# Reshaping a nanobody's interface with a BrnT family toxin

The target, a bacterial BrnT family toxin: MSGARFEWDASKDAENQRKHGVKFALAQYAFADPRRVIAEDLTHSQDEPRHYCFGEVDGGILTVRFTWRDGVIRIFGAGYWRKGKAIYERENQIQQ

The starting nanobody: EVQLVESGGGLVQAGGSLRLSCVASGITLGSNLLAWYRQPPGNERDWVATIDRGYTDYADSVKGRFTVSRDNAKNTLYLQMNSLEPEDTATYYCWDLVHNIWGQGTLVTVSS

A model of the two together, with the target as the first chain:
């Protein structure tokens, strides 16, 4: 049961598709992975908190960058990155 | 067994106050991505408030009246509700987004 809604900036979504081959509409499904891992992004900690979600999408581990504002998950980046995959695999081995 | 349990609901007259508690067991509540939602009778579940590290955020309908907080030592998330109105009548749920766990809810009824 999920109460969260998703949104994103259309221009950021287009840029992400061009740079990383990932649509944000696809990236939201990382949150549906029951083994997903949520981590903090401390690089911009003075403003709105930023986070990562690592989840399985289409057979790979997707890293999704997001914030939570106005009751909505706002996606601003996504990609199949090696560091995110390593974190996902590490956390799920320990949590098994 | 991991669970969130809400308490503190009840019947209160308009203008009154209640404090809801959401106690976690089997996990430690993090500092991030904790929220309160509510489901009015016959309606969908609506977002009420979020606490995310040092940031709090509120639905427009509750701003200035509700305050979300947490007590790390008690593994508890709180919702202080002041100046209650009949439209605040709902079952209130806490959600830990990090662990994707909902509580079972506590009913708040505000009479005029």
């Amino acid at each position: 049961m999920s109460g969260a809604r998703f949104e994103w900036d259309a221009s950021k979504d287009a840029e992400n598709q061009r740079k990383h081959g990932v649509k944000f509409a696809l990236a939201q499904y990382a949150f549906a992975d029951p083994r997903r891992v949520i981590a903090e992004d401390l690089t911009h900690s003075q403003d709105e908190p930023r986070h990562y979600c690592f989840g399985e999408v289409d057979g790979g581990i997707l890293t999704v960058r997001f914030t939570w504002r106005d009751g909505v998950i706002r996606i601003f980046g996504a990609g199949y990155w090696r560091k995110g995959k390593a974190i996902y695999e590490r956390e799920n081995q320990i949590q098994q | 067994e991991v669970q969130l349990v809400e308490s503190g609901g009840g019947l209160v007259q308009a203008g009154g106050s209640l404090r809801l508690s959401c106690v976690a067991s089997g996990i430690t509540l993090g500092s991030n991505l904790l929220a309160w939602y509510r489901q009015p009778p016959g309606n969908e579940r609506d977002w009420v408030a979020t606490i995310d590290r040092g940031y709090t955020d509120y639905a427009d309908s509750v701003k200035g009246r509700f305050t979300v907080s947490r007590d790390n030592a008690k593994n508890t998330l709180y919702l202080q509700m002041n100046s209650l109105e009949p439209e605040d009548t709902a079952t209130y749920y806490c959600w830990d987004l990090v662990h994707n766990i909902w509580g079972q809810g506590t009913l708040v009824t505000v009479s005029s």

The site centers on target strands bearing I38, E40, H51, F66, W68 and I73, bordered by loops and the N-terminus. The nanobody meets it with all three CDR loops and several framework residues. Numbering is sequential along each chain, and residues belong to the binder unless marked as the target's.

All structures here are predictions, and the binding outcomes are computed from them rather than measured. Each trial modifies the parent sequence, the best design so far, and is compared with it.

## Trial 1

The variant assessed here carries Y55->K, W95->V and N100->D, and its predicted binding is far weaker. In the parent sequence, Y55 in CDR2 rests against target D47 and P49. In CDR3, W95 meets target A4 and W68, and N100 meets target R36. The variant has no reliable placement. Losing two aromatic surfaces may be responsible, but the substitutions cannot be judged separately.

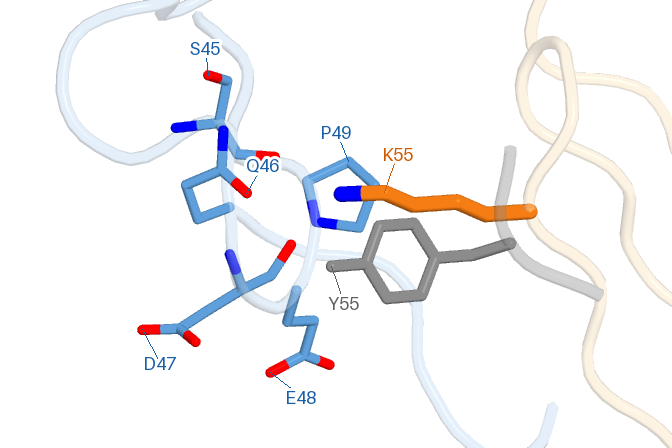
Y55->K overlaid on the parent pose near target D47 and P49, with the old side chain gray, the new one orange and target residues blue. These views use one predicted model apiece and draw its polar contacts as dashes; only those that persist from model to model count as bonds in the text.

## Trial 2

When introduced together, L33->I, Y55->R and V98->P severely impair predicted binding. L33 in CDR1 originally touches target H51, F66 and W68, Y55 touches target D47 and P49, and V98 in CDR3 touches target I38. No dependable complex emerges. Altered branching, added charge or proline's restricted backbone could each disturb the fit.

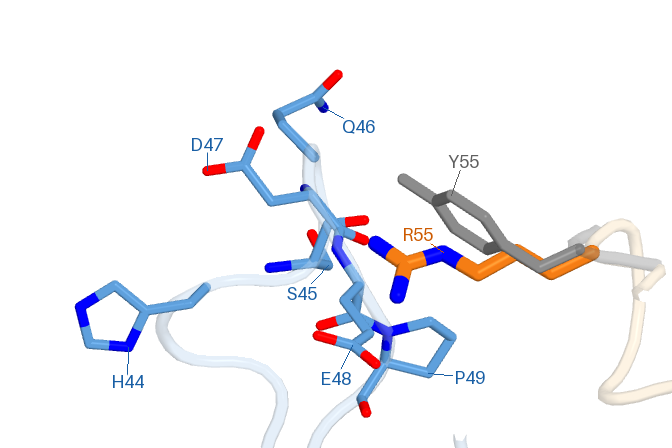
Y55->R overlaid on the parent pose near target D47, E48 and P49.

## Trial 3

Here D52->N in CDR2 is examined, and modelled binding is greatly diminished. D52 lies against target P49 and hydrogen-bonds to target H51, whereas the variant cannot be placed with confidence. Asparagine is similar in size but neutral, with a hydrogen-bond donor replacing one acceptor. This suggests that the carboxylate matters in these surroundings.

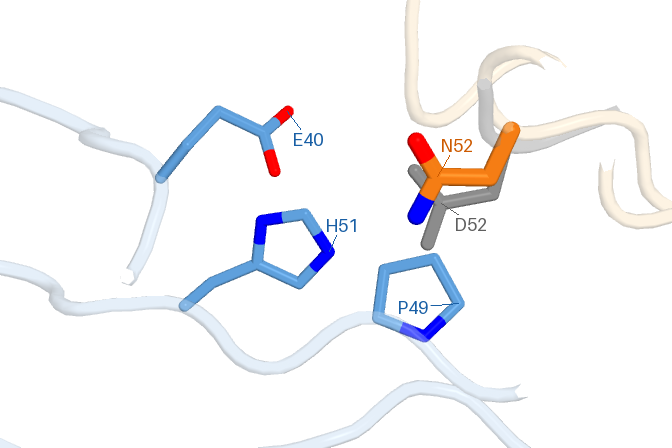
D52->N beside target E40, P49 and H51.

## Trial 4

Consider N32->T in CDR1 with R53->K and Y55->W in CDR2. They badly hurt predicted binding, and the nanobody shifts position. N32's hydrogen bond and R53's salt bridge to target E40 disappear: T32 only grazes target R36, and K53 bonds to that residue's backbone. Position 55 leaves target D47 and P49 for target I38 and W68.

Meanwhile, L33 loses target F66 and L97 loses target I38. The new contacts apparently fail to replace the old arrangement.

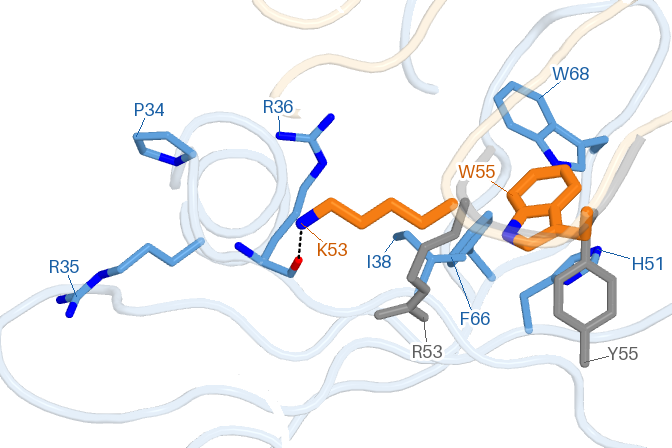
Y55->W and R53->K near target R36, I38 and W68, with the old binder overlaid on the new pose.

## Trial 5

In the model, N100->M appears to compromise binding severely. Methionine touches target R36 just as asparagine does. Elsewhere, gains such as a hydrogen bond from Y37 to the target G71 backbone accompany losses, including D57's bond to the target D70 backbone and W95's contact with target A4. These mixed changes do not readily explain so large a drop.

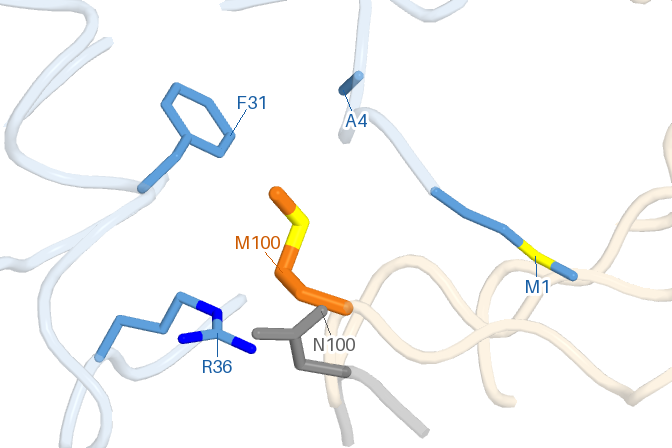
N100->M near target M1, A4, F31 and R36.

## Trial 6

For N100->W, predicted binding is lower. The large ring keeps the contact with target R36 and also reaches target M1, A4, F31 and I73, while Y37 and W102 gain hydrogen bonds to the target backbone. However, L97 loses its backbone bond to target R36, and N32 its packing against target E40. Added bulk may cover more surface at the expense of neighboring interactions.

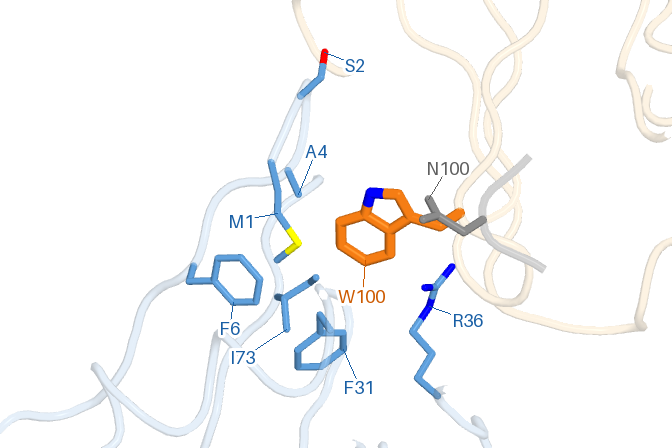
N100->W among target M1, A4, F31, R36 and I73.

## Trial 7

This variant combines L33->R, L97->A and V98->F, and its computed binding is far weaker than the parent sequence's. L33, L97 and V98 normally cover a largely hydrophobic patch that includes target I38, F66, W68 and I73. No trustworthy pose remains. A buried charge at 33, a cavity at 97 and crowding at 98 are all plausible causes.

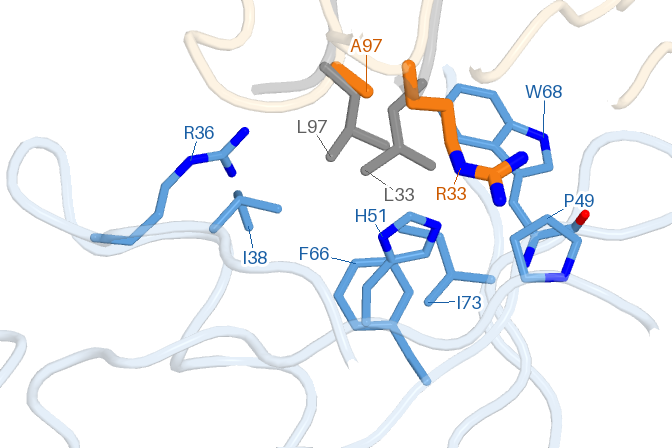
L33->R and L97->A overlaid on the parent pose near target I38, H51, F66, W68 and I73.

## Trial 8

When introduced into CDR1, L29->F impairs predicted binding. Neither side chain makes a lasting contact with the target, yet nearby N32 loses its hydrogen bond to target E40 and its packing against target E40 and H51. The effect is probably indirect, perhaps because the larger ring reshapes the loop.

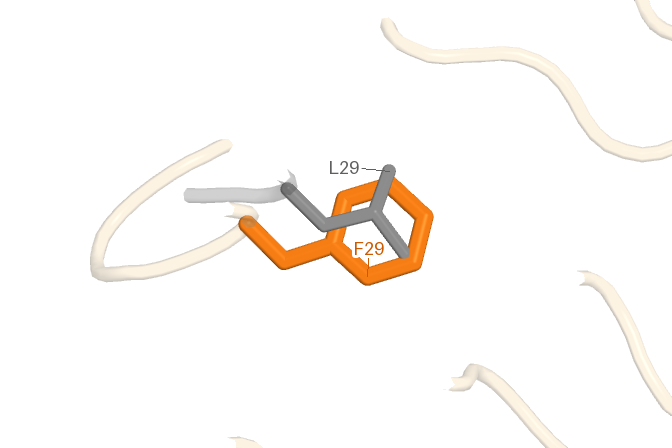
L29->F, with no target residue close enough to draw.

## Trial 9

Here R53->Y is examined, and computed binding is sharply diminished. Tyrosine still leans on target E40 but, being neutral, cannot replace arginine's salt bridge. N32 also loses its hold on target E40, and A35 parts from target W68. A positive charge seems valuable opposite this glutamate.

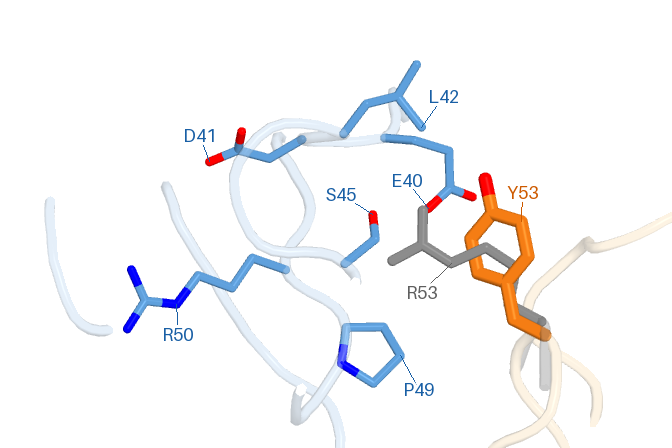
R53->Y near target E40, L42, P49 and R50.

## Trial 10

Take D52->N, R53->K and Y55->L together: they hurt predicted binding. K53 preserves the salt bridge to target E40, but N52 lacks the hydrogen bond to target H51, and L55 retains target P49 while losing target D47. N32 and L33 lose packing too. The setback is milder than with D52->N alone, so the cost of that substitution appears to depend on its neighbors.

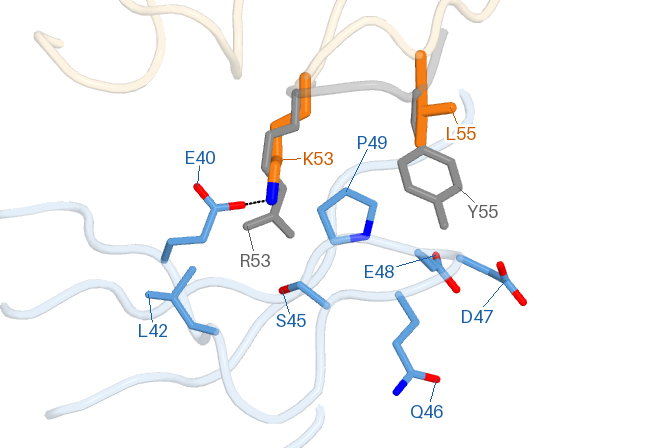
R53->K and Y55->L near target E40, D47 and P49.

## Trial 11

According to the prediction, L33->I, R53->S and L97->I compromise binding heavily. The variant finds no convincing placement. Serine cannot reproduce R53's salt bridge to target E40, and isoleucine branches closer to the backbone than the two leucines that flank target W68. Either lost charge or changed shape could account for the result.

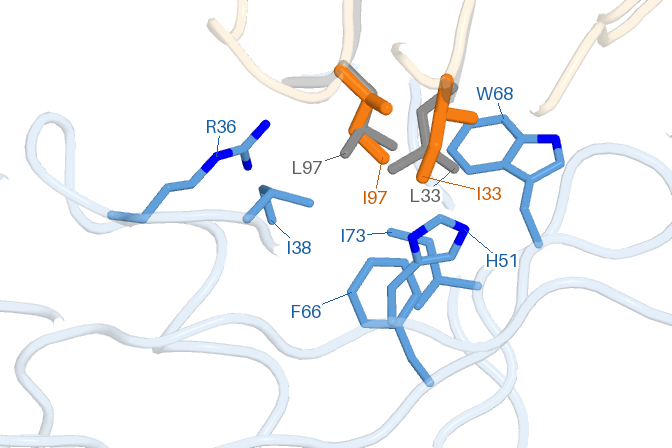
L97->I and L33->I near target I38, H51, F66, W68 and I73.

## Trial 12

For L34->I, T50->N and V98->N, one in each CDR, predicted binding is higher. I34 just brushes target W68, where L34 has no consistent contact, and N50 rests on that ring as T50 does. N98 keeps valine's contact with target I38 and adds a hydrogen bond from its backbone to target R36.

That bond may help, although no substitution is tested alone. N32 loses its contacts with target E40 and H51, so these seem dispensable here. All three substitutions enter the parent sequence.

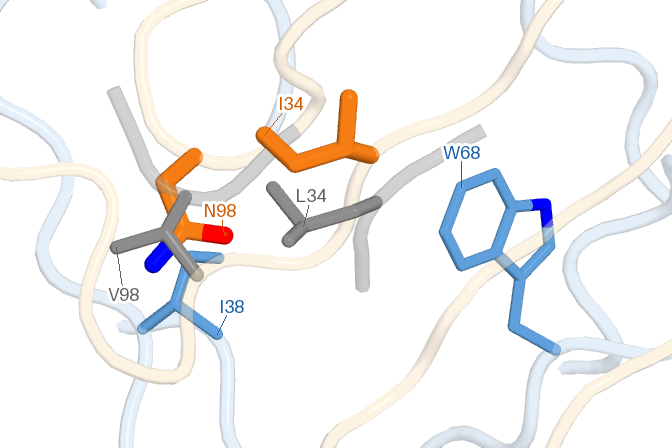
V98->N and L34->I beside target I38 and W68.

## Trial 13

The L33->N variant is assessed next, and its predicted binding is stronger. Leucine touches target H51, F66 and W68. Asparagine keeps only the last of these, but its amide hydrogen-bonds to target E40. L97 now reaches target F66, while R53 gains packing against target L42 and a hydrogen bond to the target R50 backbone.

A small polar residue probably suits this boundary between aromatic and charged surfaces, giving target E40 a partner in place of N32. L33->N is carried forward.

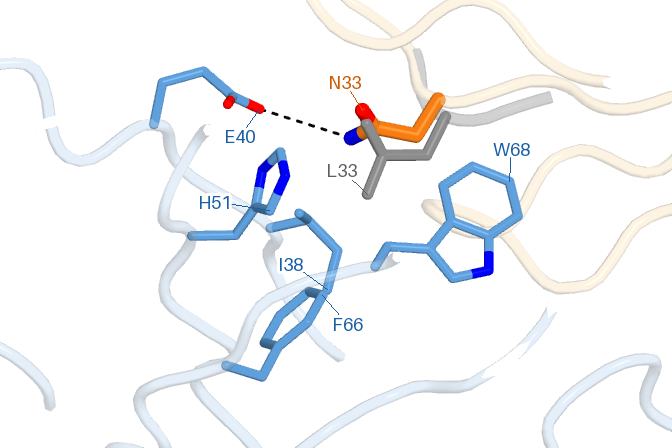
L33->N among target E40, H51, F66 and W68.

## Trial 14

Introduced together, N33->L, N50->T and N98->T greatly impair modelled binding, leaving the pose uncertain. Leucine cannot make N33's hydrogen bond to target E40, and the threonines alter positions facing target W68, I38 and R36. Since L33 and T50 both occur in the starting nanobody, the size of the loss may reflect T98 or the combination with I34.

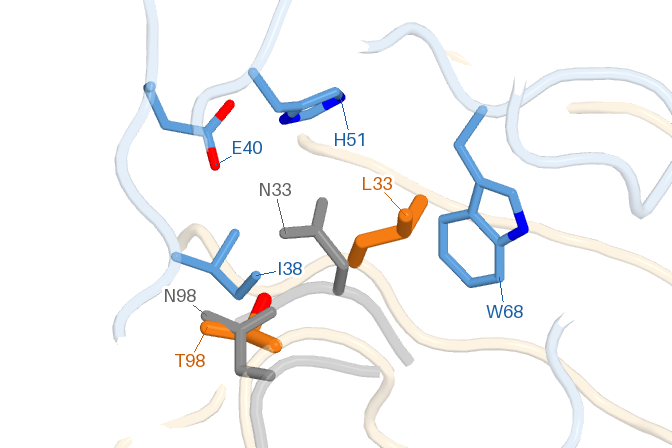
N33->L and N98->T overlaid on the parent pose near target I38, E40, H51 and W68.

## Trial 15

Here L97->T in CDR3 is examined, and predicted binding falls steeply. L97 nestles among target I38, F66, W68 and I73 while its backbone bonds to target R36. With threonine, no reliable complex is found. The shorter, more polar side chain probably fills this hydrophobic hollow poorly.

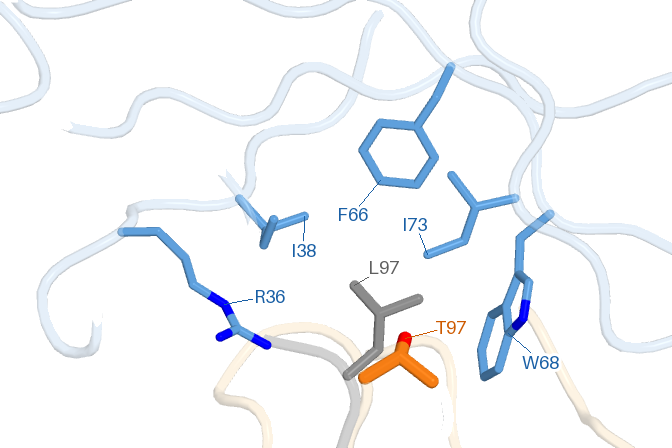
L97->T overlaid on the parent pose among target R36, I38, F66, W68 and I73.

## Trial 16

Now consider D52->T, R53->Y and L97->V. They hurt computed binding badly, and the variant's placement is unresolved. They replace the carboxylate that bonds to target H51, remove the charge paired with target E40, and shorten the side chain facing target F66 and W68. Any of these could contribute.

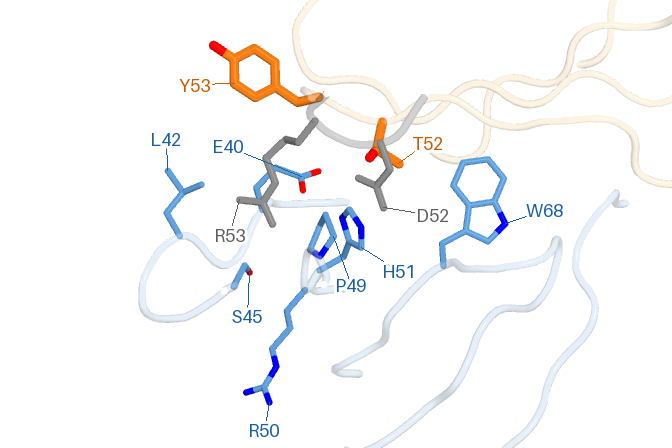
R53->Y and D52->T overlaid on the parent pose near target E40, L42, P49 and H51.

## Trial 17

In the model, L97->V alone appears to compromise binding severely, again without a dependable pose. Valine is nonpolar, so threonine's hydroxyl is unlikely to be the whole explanation for trial 15. Both residues are shorter than leucine and branch earlier, suggesting that contact with target I38, F66, W68 and I73 depends on reach and shape.

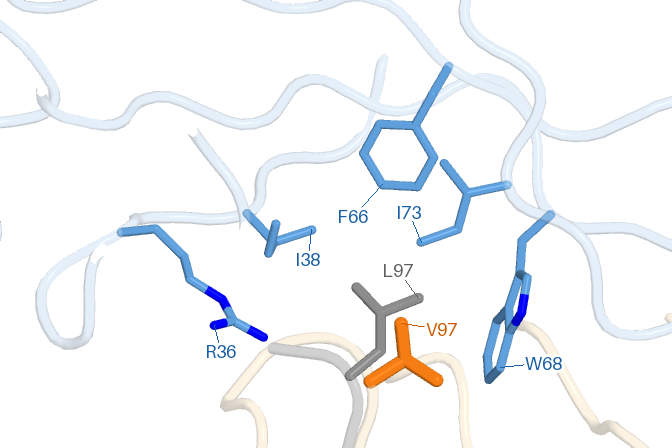
L97->V overlaid on the parent pose among target I38, F66, W68 and I73.

## Trial 18

For Y55->R, predicted binding is about steady. In the current parent sequence, Y55 lies against target R69 and hydrogen-bonds to it. Arginine keeps the packing but loses the bond and brings two positive charges together. D57 gains contacts with target R69 and D70, while R53 loses those with target L42 and R50. These changes may roughly cancel, and Y55 is retained.

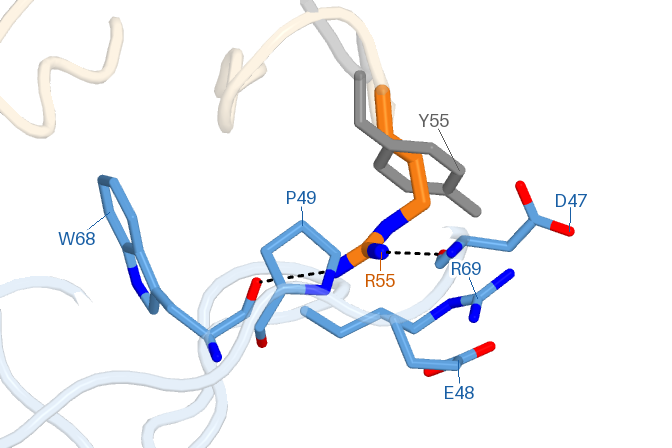
Y55->R near target D47, P49, W68 and R69.

## The resulting design

The best design comes from trial 13 and carries L33->N, L34->I, T50->N and V98->N. Its interface is confidently modelled, and its predicted binding is far stronger than the starting nanobody's.

Its sequence: EVQLVESGGGLVQAGGSLRLSCVASGITLGSNNIAWYRQPPGNERDWVANIDRGYTDYADSVKGRFTVSRDNAKNTLYLQMNSLEPEDTATYYCWDLNHNIWGQGTLVTVSS

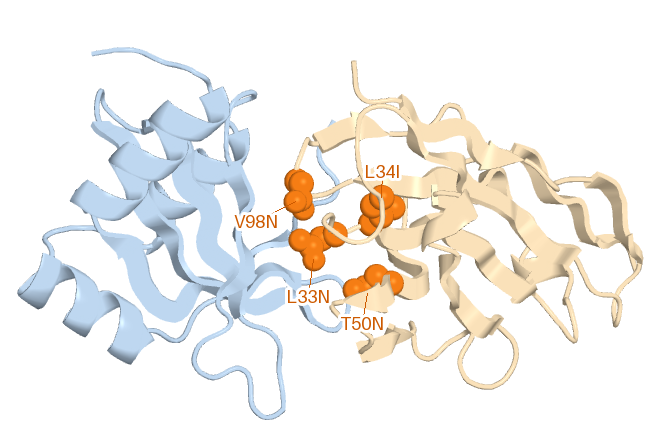
The final complex, with the target pale blue, the binder pale orange and side chains that differ from the start as orange spheres.

## What this target wants from a binder

At the hydrophobic center, the predictions favor leucine at 97, reaching target I38, F66, W68 and I73. A35, N50 and W95 also surround target W68, and the backbones of L97 and N98 bond to target R36. I34, N50 and N98 are supported only as a group.

Along the polar edge, they favor asparagine at 33 and a positive side chain at 53, both engaging target E40, with aspartate at 52 bonding to target H51. Arginine is the best-supported choice at 53. Position 55 accepts either tyrosine or arginine in the final setting. Framework aromatics complete the modelled interface, although none is varied: Y37 and W102 meet the target's N-terminus, and W47 meets target D70 and G71.

The predictions argue against short, early-branching residues at 97, removing the charge at 52 or 53, phenylalanine at 29, and methionine or tryptophan at 100. On this surface they favor matched shape and well-placed hydrogen bonds over added bulk.